An arginine in a surface loop of the MoaD/ThiS family protein from Thermoprotei marks the site recognized by this antibody Fv. Acidic heavy-chain side chains pair with its charge, while hydrophobic ones lie against leucine and isoleucine on the target's strands.

Target sequence: MIRLHGILREESNTRELIVEGRCLTEVIEKLPESVRKVIMKYSQYLLILVNGKRVYDLTAVLEDNDIVDMIPPAGGGIL

Starting Fv: VH: QVQLQETGGGLVQPGGSMKISCVTSGFTLSNSFLSWVRQSPGKGLEWVAEIISYEDIETTYYAPSVKGRFTVSRDDSQNMVYLQMNNLRAEDTGIYYCAQDLGNPAIFVYWGQGTTVTVSS VL: DIVLTQTPLTLPVSPGQRATISCRASQSLKTSLGTYLNWYQQKPGQPPKLLVHAVSNLASGVPARFSGSGSGTDFTLTIHPVEPEDFATYYCQQGSRLPATFGGGTKLEIK

Here is the predicted structure of the unmutated complex.
């Protein structure tokens, strides 16, 4: 299951999705285009958690029932 | 504007405990990413712990050197982040900064001025 | 954990010259999302200040005389021309692998 947060949720009009995939790369490819476009817009700066653990690699293997949180950049700062 | 201010440092004996605080303003603490980073004399900078808070998510992560001894927590009503340090060792001596992490990697953009923790007999 | 090795430890330069600071990672910092090697400046009595993020992106308000480059395991911060306010200690830091780690620092000194 993929959970979208903050501006990702607002711009995609989607809170969560159930998608099959062996890794995040496959899961992202299977998303509806409207959702995928929003994720890719922010992809360089997303915080990604798998079962509450931070991950940096989209090719990491996922298990059935893994919970993926996609969190946009924090709103308090400017790079 | 983001502001961070650490308080609560001081002298503590080895094996003792100390709780230090980070007073925050200019952002929503319950939707924020913060880390504790310490700097020891002559050893440089070391990431200690993080608290990631976003909506119904709260997760913490600790450096191996402090895992099991340190606990990070927050109090949204007071805009405070805490670092509880137990079983302190001489190597825990240093300046402790709280820093705001703004992205998916750890990028420490806003830093407090730091509070000094000295572990000595 | 990823070890970041900075060279040199101390870099004497004169104002107006080029300073080049190296950071070498014990393993590749490349990820499918990017390469997350950052640079900080620290002056005595102050916290670190972010200069460069994700190898080559200048943080807001950082002068163009600072630049970052590199890939994989080898990264460079360049200051040209060095100004009097640039004498400080510089740290690299990686955010590509957990846990985040810092280099040992390079002190830029007046020659």
């Amino acid at each position: 299951m993929i959970r979208l947060h903050g501006i990702l949720r607002e711009e995609s009009n989607t809170r969560e999705l159930i998608v099959e995939g062996r890794c995040l790369t496959e899961v992202i490819e299977k998303l509806p285009e409207s959702v995928r476009k929003v994720i890719m817009k922010y992809s360089q700066y997303l915080l990604i958690l798998v079962n509450g653990k931070r991950v940096y690699d989209l090719t990491a293997v996922l298990e059935d029932n893994d919970i993926v949180d996609m969190i946009p950049p924090a709103g308090g700062g400017i790079l | 504007q983001v502001q961070l201010q650490e308080t609560g440092g001081g002298l503590v004996q080895p094996g003792g405990s100390m709780k230090i605080s980070c007073v925050t303003s200019g952002f929503t603490l319950s939707n924020s990413f913060l880390s504790w980073v310490r700097q020891s004399p002559g050893k440089g900078l070391e990431w200690v712990a993080e608290i990631i808070s976003y909506e119904d998510i709260e997760t913490t992560y600790y450096a191996p050197s402090v895992k099991g001894r340190f606990t990070v927590s927050r109090d949204d009503s007071q805009n405070m982040v805490y670092l509880q340090m137990n079983n302190l060792r001489a190597e825990d001596t240093g300046i402790y900064y709280c820093a705001q992490d703004l992205g998916n990697p750890a990028i420490f953009v806003y830093w407090g001025q730091g509070t000094t923790v000295t572990v000595s007999s | 954990d990823i070890v970041l090795t900075q060279t040199p430890l101390t870099l004497p330069v004169s104002p107006g010259q080029r300073a080049t600071i190296s950071c070498r990672a014990s393993q590749s910092l490349k990820t499918s999302l990017g390469t997350y090697l950052n640079w900080y400046q620290q002056k005595p009595g102050q916290p670190p200040k972010l200069l460069v993020h994700a190898v080559s992106n200048l943080a807001s308000g950082v002068p163009a005389r600072f630049s970052g480059s590199g890939s994989g395991t080898d990264f460079t911060l360049t200051i040209h021309p060095v100004e009097p306010e640039d004498f400080a200690t510089y740290y690299c830091q990686q955010g590509s692998r957990l846990p985040a780690t810092f280099g040992g620092g390079t002190k830029l000194e007046i020659k």

Numbering is sequential along each chain and follows no antibody scheme. Every structure and every effect on binding described here is computed, not measured. Each design is compared with its parent, the best design up to that point.

One would expect the variant with heavy-chain Y54S and light-chain S32N to bind about as tightly as the parent. In CDR-H2, serine gives up the tyrosine's contact with target P72 and its hydrogen bond to the G6 backbone. It still touches target I71 and takes over from heavy-chain E55 in bonding to target H5, which may compensate. Light-chain residue 32 meets target L58 either way. Neither edit is kept.

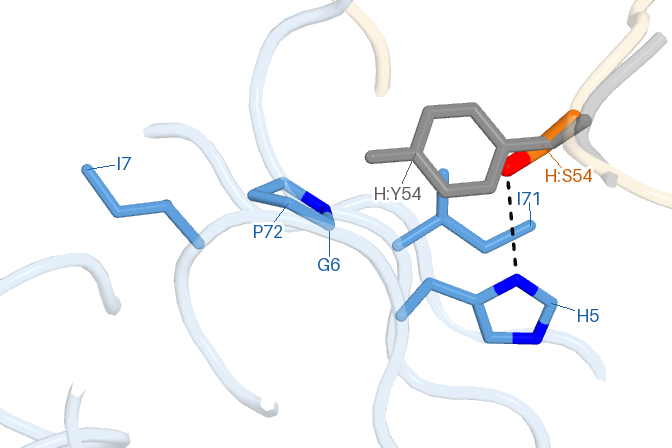
Heavy-chain Y54S beside target H5, G6, I71 and P72, with the old side chain gray, the new one orange and target residues blue. In every panel, a dashed line is a polar contact in that particular model; the text counts only contacts that most of the models share.

Owing to heavy-chain G103M/N104M/A106Y and light-chain S32D, the modelled complex strengthens, and this design becomes the parent. CDR-H3 exchanges hydrogen bonds for packing. M103 loses the glycine's backbone bond to target R54 but reaches target Y45, P73 and L79. M104 drops a bond to the target L46 backbone while staying on L47, and Y106 rests against target R54, which alanine only grazed. Light-chain D32 bonds to the target L58 backbone despite the nearby negative charge of target D57. Greater burial plausibly helps, though no single edit can be credited.

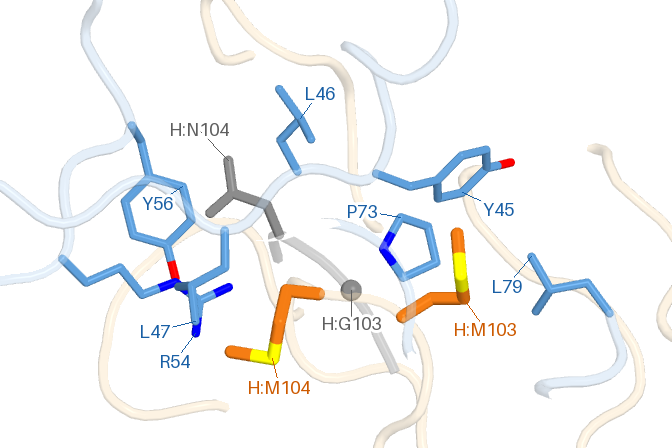
Heavy-chain G103M/N104M among target Y45, L46, L47, R54, P73 and L79.

For this binder, heavy-chain P105D is predicted to hinder binding severely and is dropped. The proline lies against target Y56. No reliable complex emerges with aspartate, so a poor fit of its charge beside that ring is only a conjecture.

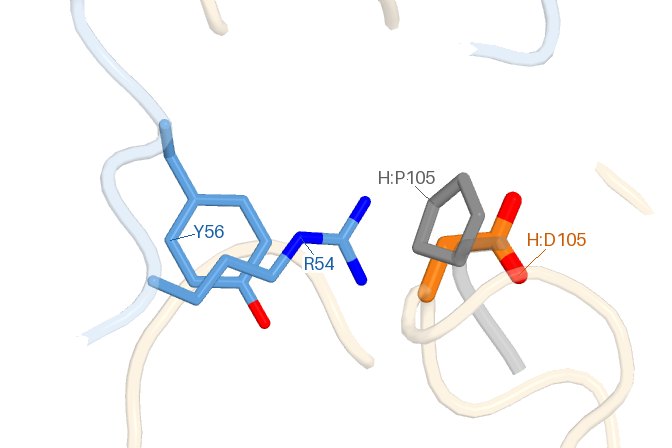
Heavy-chain P105D with target R54 and Y56.

Predicted binding after light-chain T31Y/H53I is worse than that of the parent, which stays. T31 originally touches target Y56, and the framework residue H53 touches target Y45 and L79. The variant cannot be placed with confidence, leaving the responsible edit unknown.

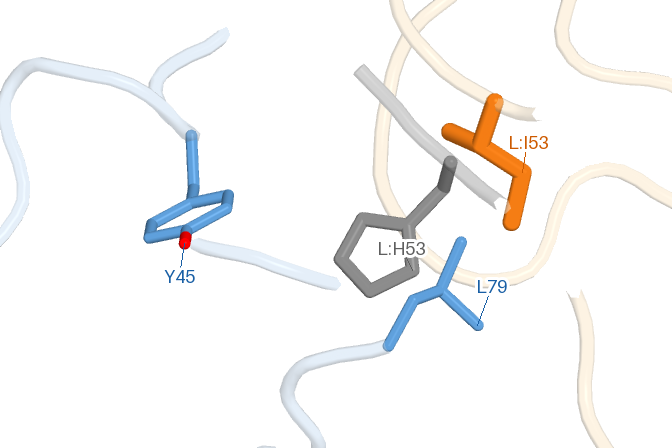
Light-chain H53I with target Y45 and L79.

In the model, heavy-chain I57V/L102F appears to boost binding, and both edits carry forward. The shorter valine leaves target H5 but holds D69 and I71. Phenylalanine keeps the leucine's contact with target G77 and adds a main-chain hydrogen bond with target A74. Heavy-chain Y54 also reaches A74, and light-chain S60 bonds to the target L79 backbone, suggesting a better seat for the target's C-terminal tail.

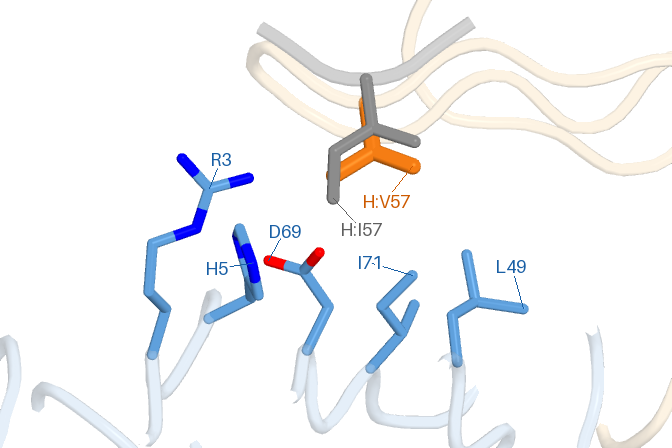
Heavy-chain I57V near target H5, L49, D69 and I71.

The heavy-chain F33Q/D56Q variant would be expected to bind far more weakly than the parent, and it is discarded. It removes both a ring that covers target L47, I71 and A74 and a charge that pairs with target R3. With no dependable structure, neither loss can be singled out.

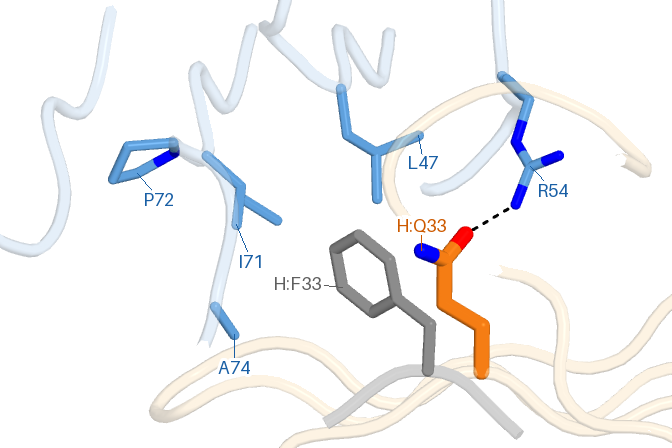
Heavy-chain F33Q near target L47, I71 and A74.

With heavy-chain D56Q/V109A, the computed complex weakens, so the parent stands. Neutral glutamine forfeits the salt bridge to target R3, and alanine loses the valine's contact with target L79. Either change, or the combination, could be the cause.

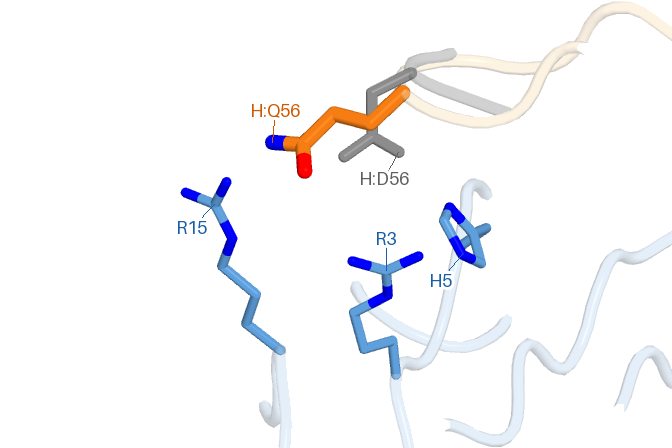
Heavy-chain D56Q with target R3, H5 and R15.

The light-chain reversion D32S hinders predicted binding. Serine still touches target L58 but loses the hydrogen bond to its backbone and the contact with target D57. Since this edit comes alone, it suggests that the aspartate's interactions outweigh repulsion between like charges. The aspartate stays.

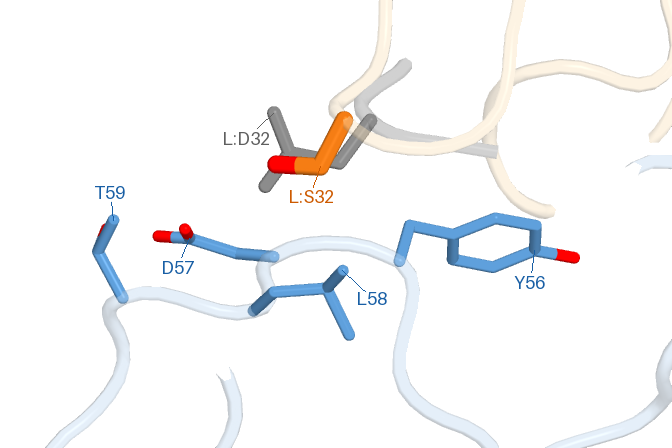
Light-chain D32S beside target Y56, D57, L58 and T59.

After heavy-chain F102Q/M104N, modelled binding falls below that of the parent, and neither edit is retained. Q102 bonds to the target G77 backbone and N104 to target R54, but the main-chain bond with target A74 and the methionine's packing against target Y45 disappear. The new polar contacts may not repay the cost of shedding water.

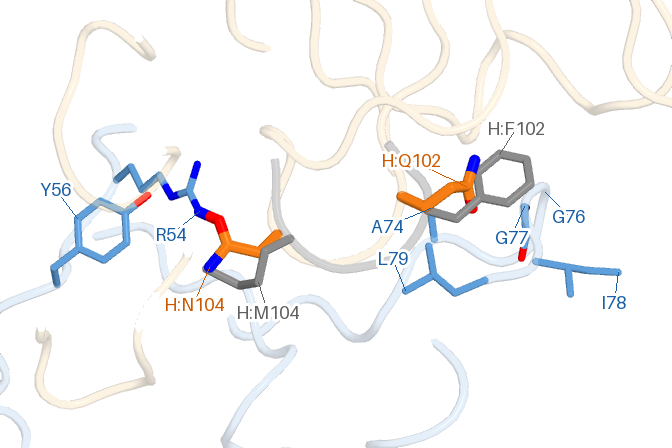
Heavy-chain F102Q/M104N among target R54, Y56, A74 and G77.

By the calculation, heavy-chain E55T/M104Y appears to compromise binding and is set aside. Tyrosine keeps contact with target Y45 and adds a bond to the Q44 backbone. Threonine, however, loses the glutamate's salt bridge to target R9 and its hydrogen bonds to H5 and G6, while heavy-chain D56 parts from target R3. This polar network may be worth more than the tyrosine supplies.

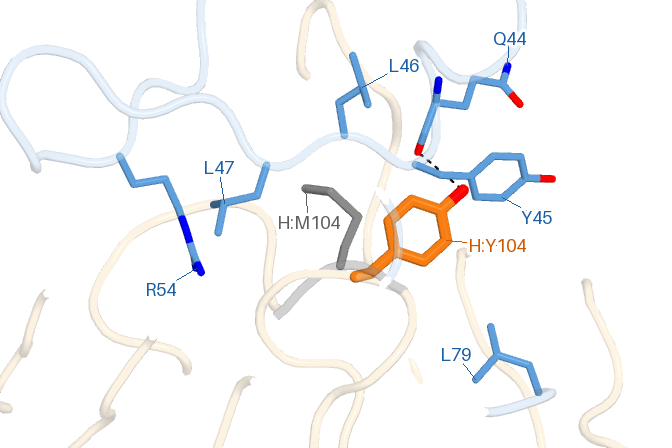
Heavy-chain M104Y near target Q44, Y45, L46 and L47.

One would expect heavy-chain T28S/P105G to tighten binding, and this design becomes the parent. Residue 28 makes no lasting target contact in either form. G105 replaces the proline's packing, in the outgoing parent against target L47 and R54, with a backbone hydrogen bond to target Y56. Heavy-chain I52 and T59 also gain contacts. Glycine's small size and flexibility probably let the loop settle, although that edit is not tested alone.

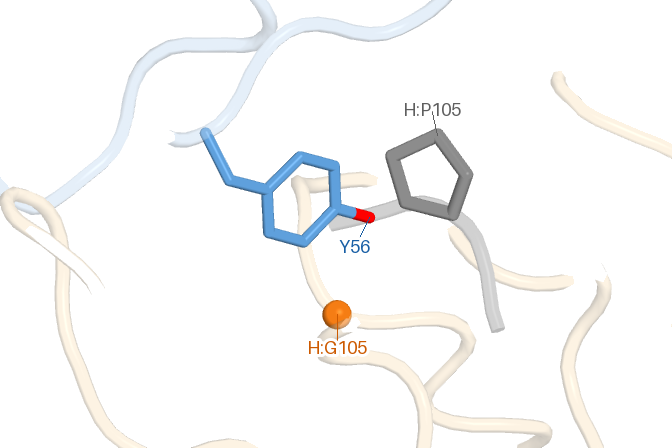
Heavy-chain P105G beside target Y56, with the old binder laid onto the new pose.

Owing to heavy-chain Y106D/I107L, the predicted complex weakens sharply, and the pair is rejected. Tyrosine both lies against target R54 and hydrogen-bonds to it, whereas aspartate offers a salt bridge. Residue 107 only brushes target L79 before and after. With heavy-chain E50 and D101 nearby, the arginine may have more use for an aromatic face than for another acid.

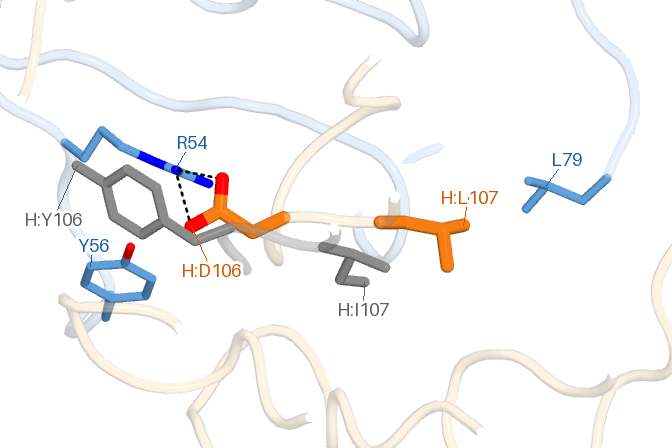
Heavy-chain Y106D/I107L with target R54, Y56 and L79.

On its own, heavy-chain D56Q is roughly binding-neutral in the model and is not adopted. In this parent the aspartate pairs with target R15, while glutamine merely skims target H5. That salt bridge seems to add little here.

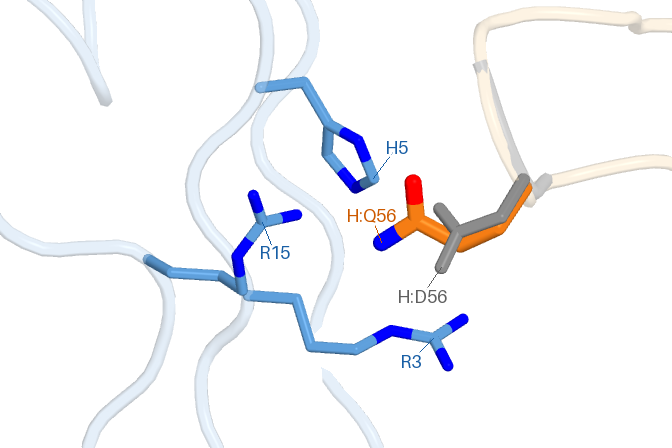
Heavy-chain D56Q near target R3, H5 and R15.

Computed binding after heavy-chain F33V/G105L and light-chain G95V/S96N is far worse than that of the parent, which remains. Both glycines had bonded through their backbones to target Y56, which light-chain S96 scarcely reaches, and heavy-chain F33 had covered target L47, I71 and A74. Crowding around Y56 is plausible, but there is no trustworthy pose to confirm it.

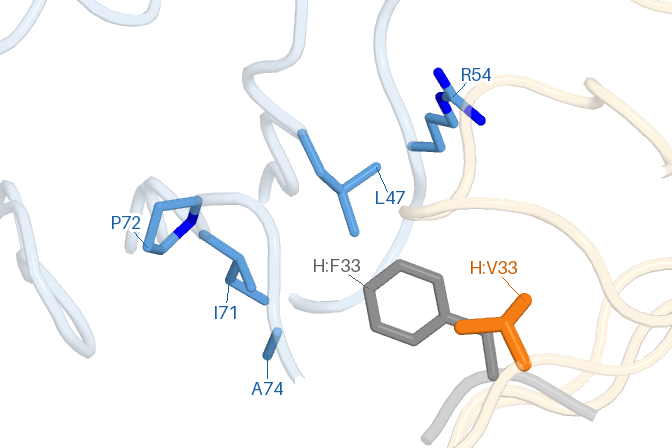
Heavy-chain F33V near target L47, I71 and A74.

In the prediction, heavy-chain F33Q alone appears to boost binding, and it is kept. Of the ring's contacts, glutamine retains only target L47, so local packing does not explain the gain. A wider adjustment may: heavy-chain E55 now pairs with target R15, the heavy-chain D56 backbone bonds to target R3, and heavy-chain M104 reaches target I48. The same edit fared badly alongside D56Q in an earlier parent, so its value seems to depend on context.

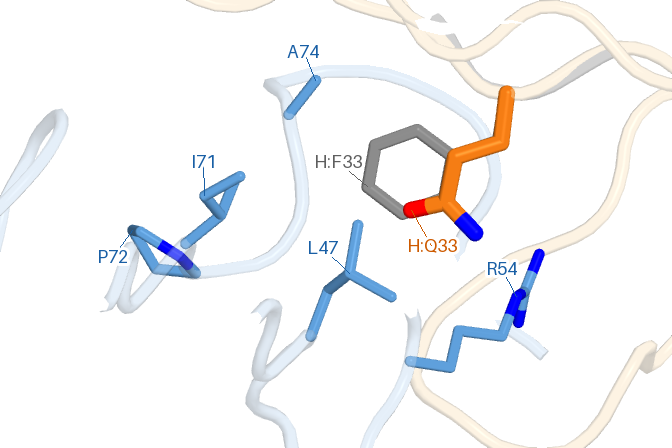
Heavy-chain F33Q with target L47, R54, I71 and A74.

The heavy-chain L34M variant is expected to bind about as tightly as the parent. Neither side chain engages the target consistently, and the edit is not carried forward.

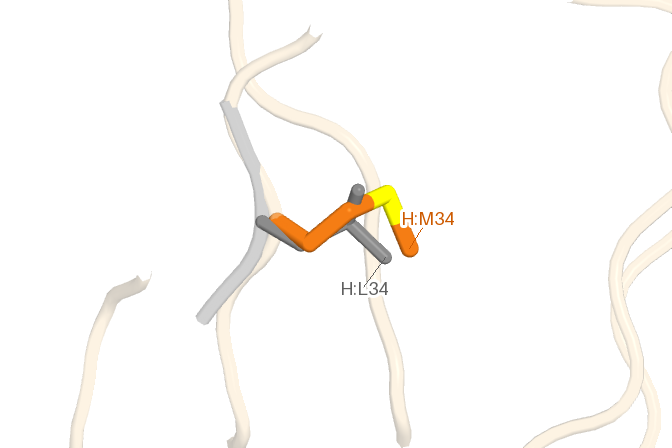
Heavy-chain L34M, with no target residue close enough to be drawn.

The best design overall carries heavy-chain T28S/F33Q/I57V/L102F/G103M/N104M/P105G/A106Y and light-chain S32D. Its interface is confidently modelled, and it is predicted to bind far better than the starting Fv.

Final Fv: VH: QVQLQETGGGLVQPGGSMKISCVTSGFSLSNSQLSWVRQSPGKGLEWVAEIISYEDVETTYYAPSVKGRFTVSRDDSQNMVYLQMNNLRAEDTGIYYCAQDFMMGYIFVYWGQGTTVTVSS VL: DIVLTQTPLTLPVSPGQRATISCRASQSLKTDLGTYLNWYQQKPGQPPKLLVHAVSNLASGVPARFSGSGSGTDFTLTIHPVEPEDFATYYCQQGSRLPATFGGGTKLEIK

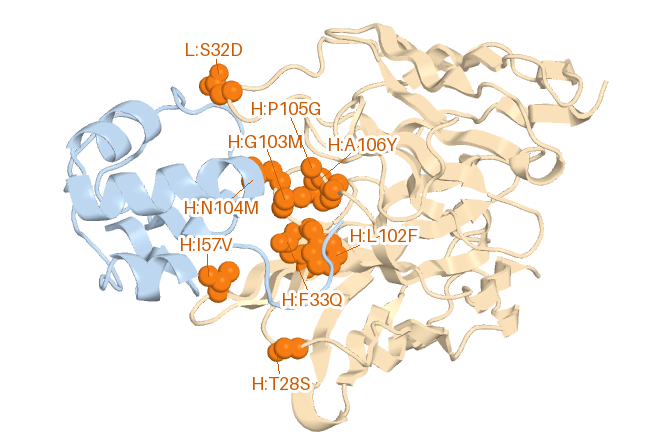
The final complex, with the target pale blue, the binder pale orange and side chains that differ from the start as orange spheres.

The predictions favor a binder that surrounds target R54 and Y56. The arginine takes acids at heavy-chain 50 and 101 and a tyrosine at 106. Target Y56 takes backbone hydrogen bonds, with glycine apparently suited to heavy-chain 105 and light-chain 95, while aspartate at light-chain 32 secures the target L58 backbone. Large nonpolar side chains at heavy-chain 102 to 104 cover target Y45, L47, I48 and the tail. Glutamate at heavy-chain 55 meets target R9 and R15, and in this setting glutamine is preferred to phenylalanine at heavy-chain 33.

The clearest thing to avoid is aspartate at heavy-chain 105. Combined edits also argue, less decisively, against an acid at heavy-chain 106, bulk in place of the glycines near target Y56, polar amides at heavy-chain 102 and 104, and loss of the charge at heavy-chain 55.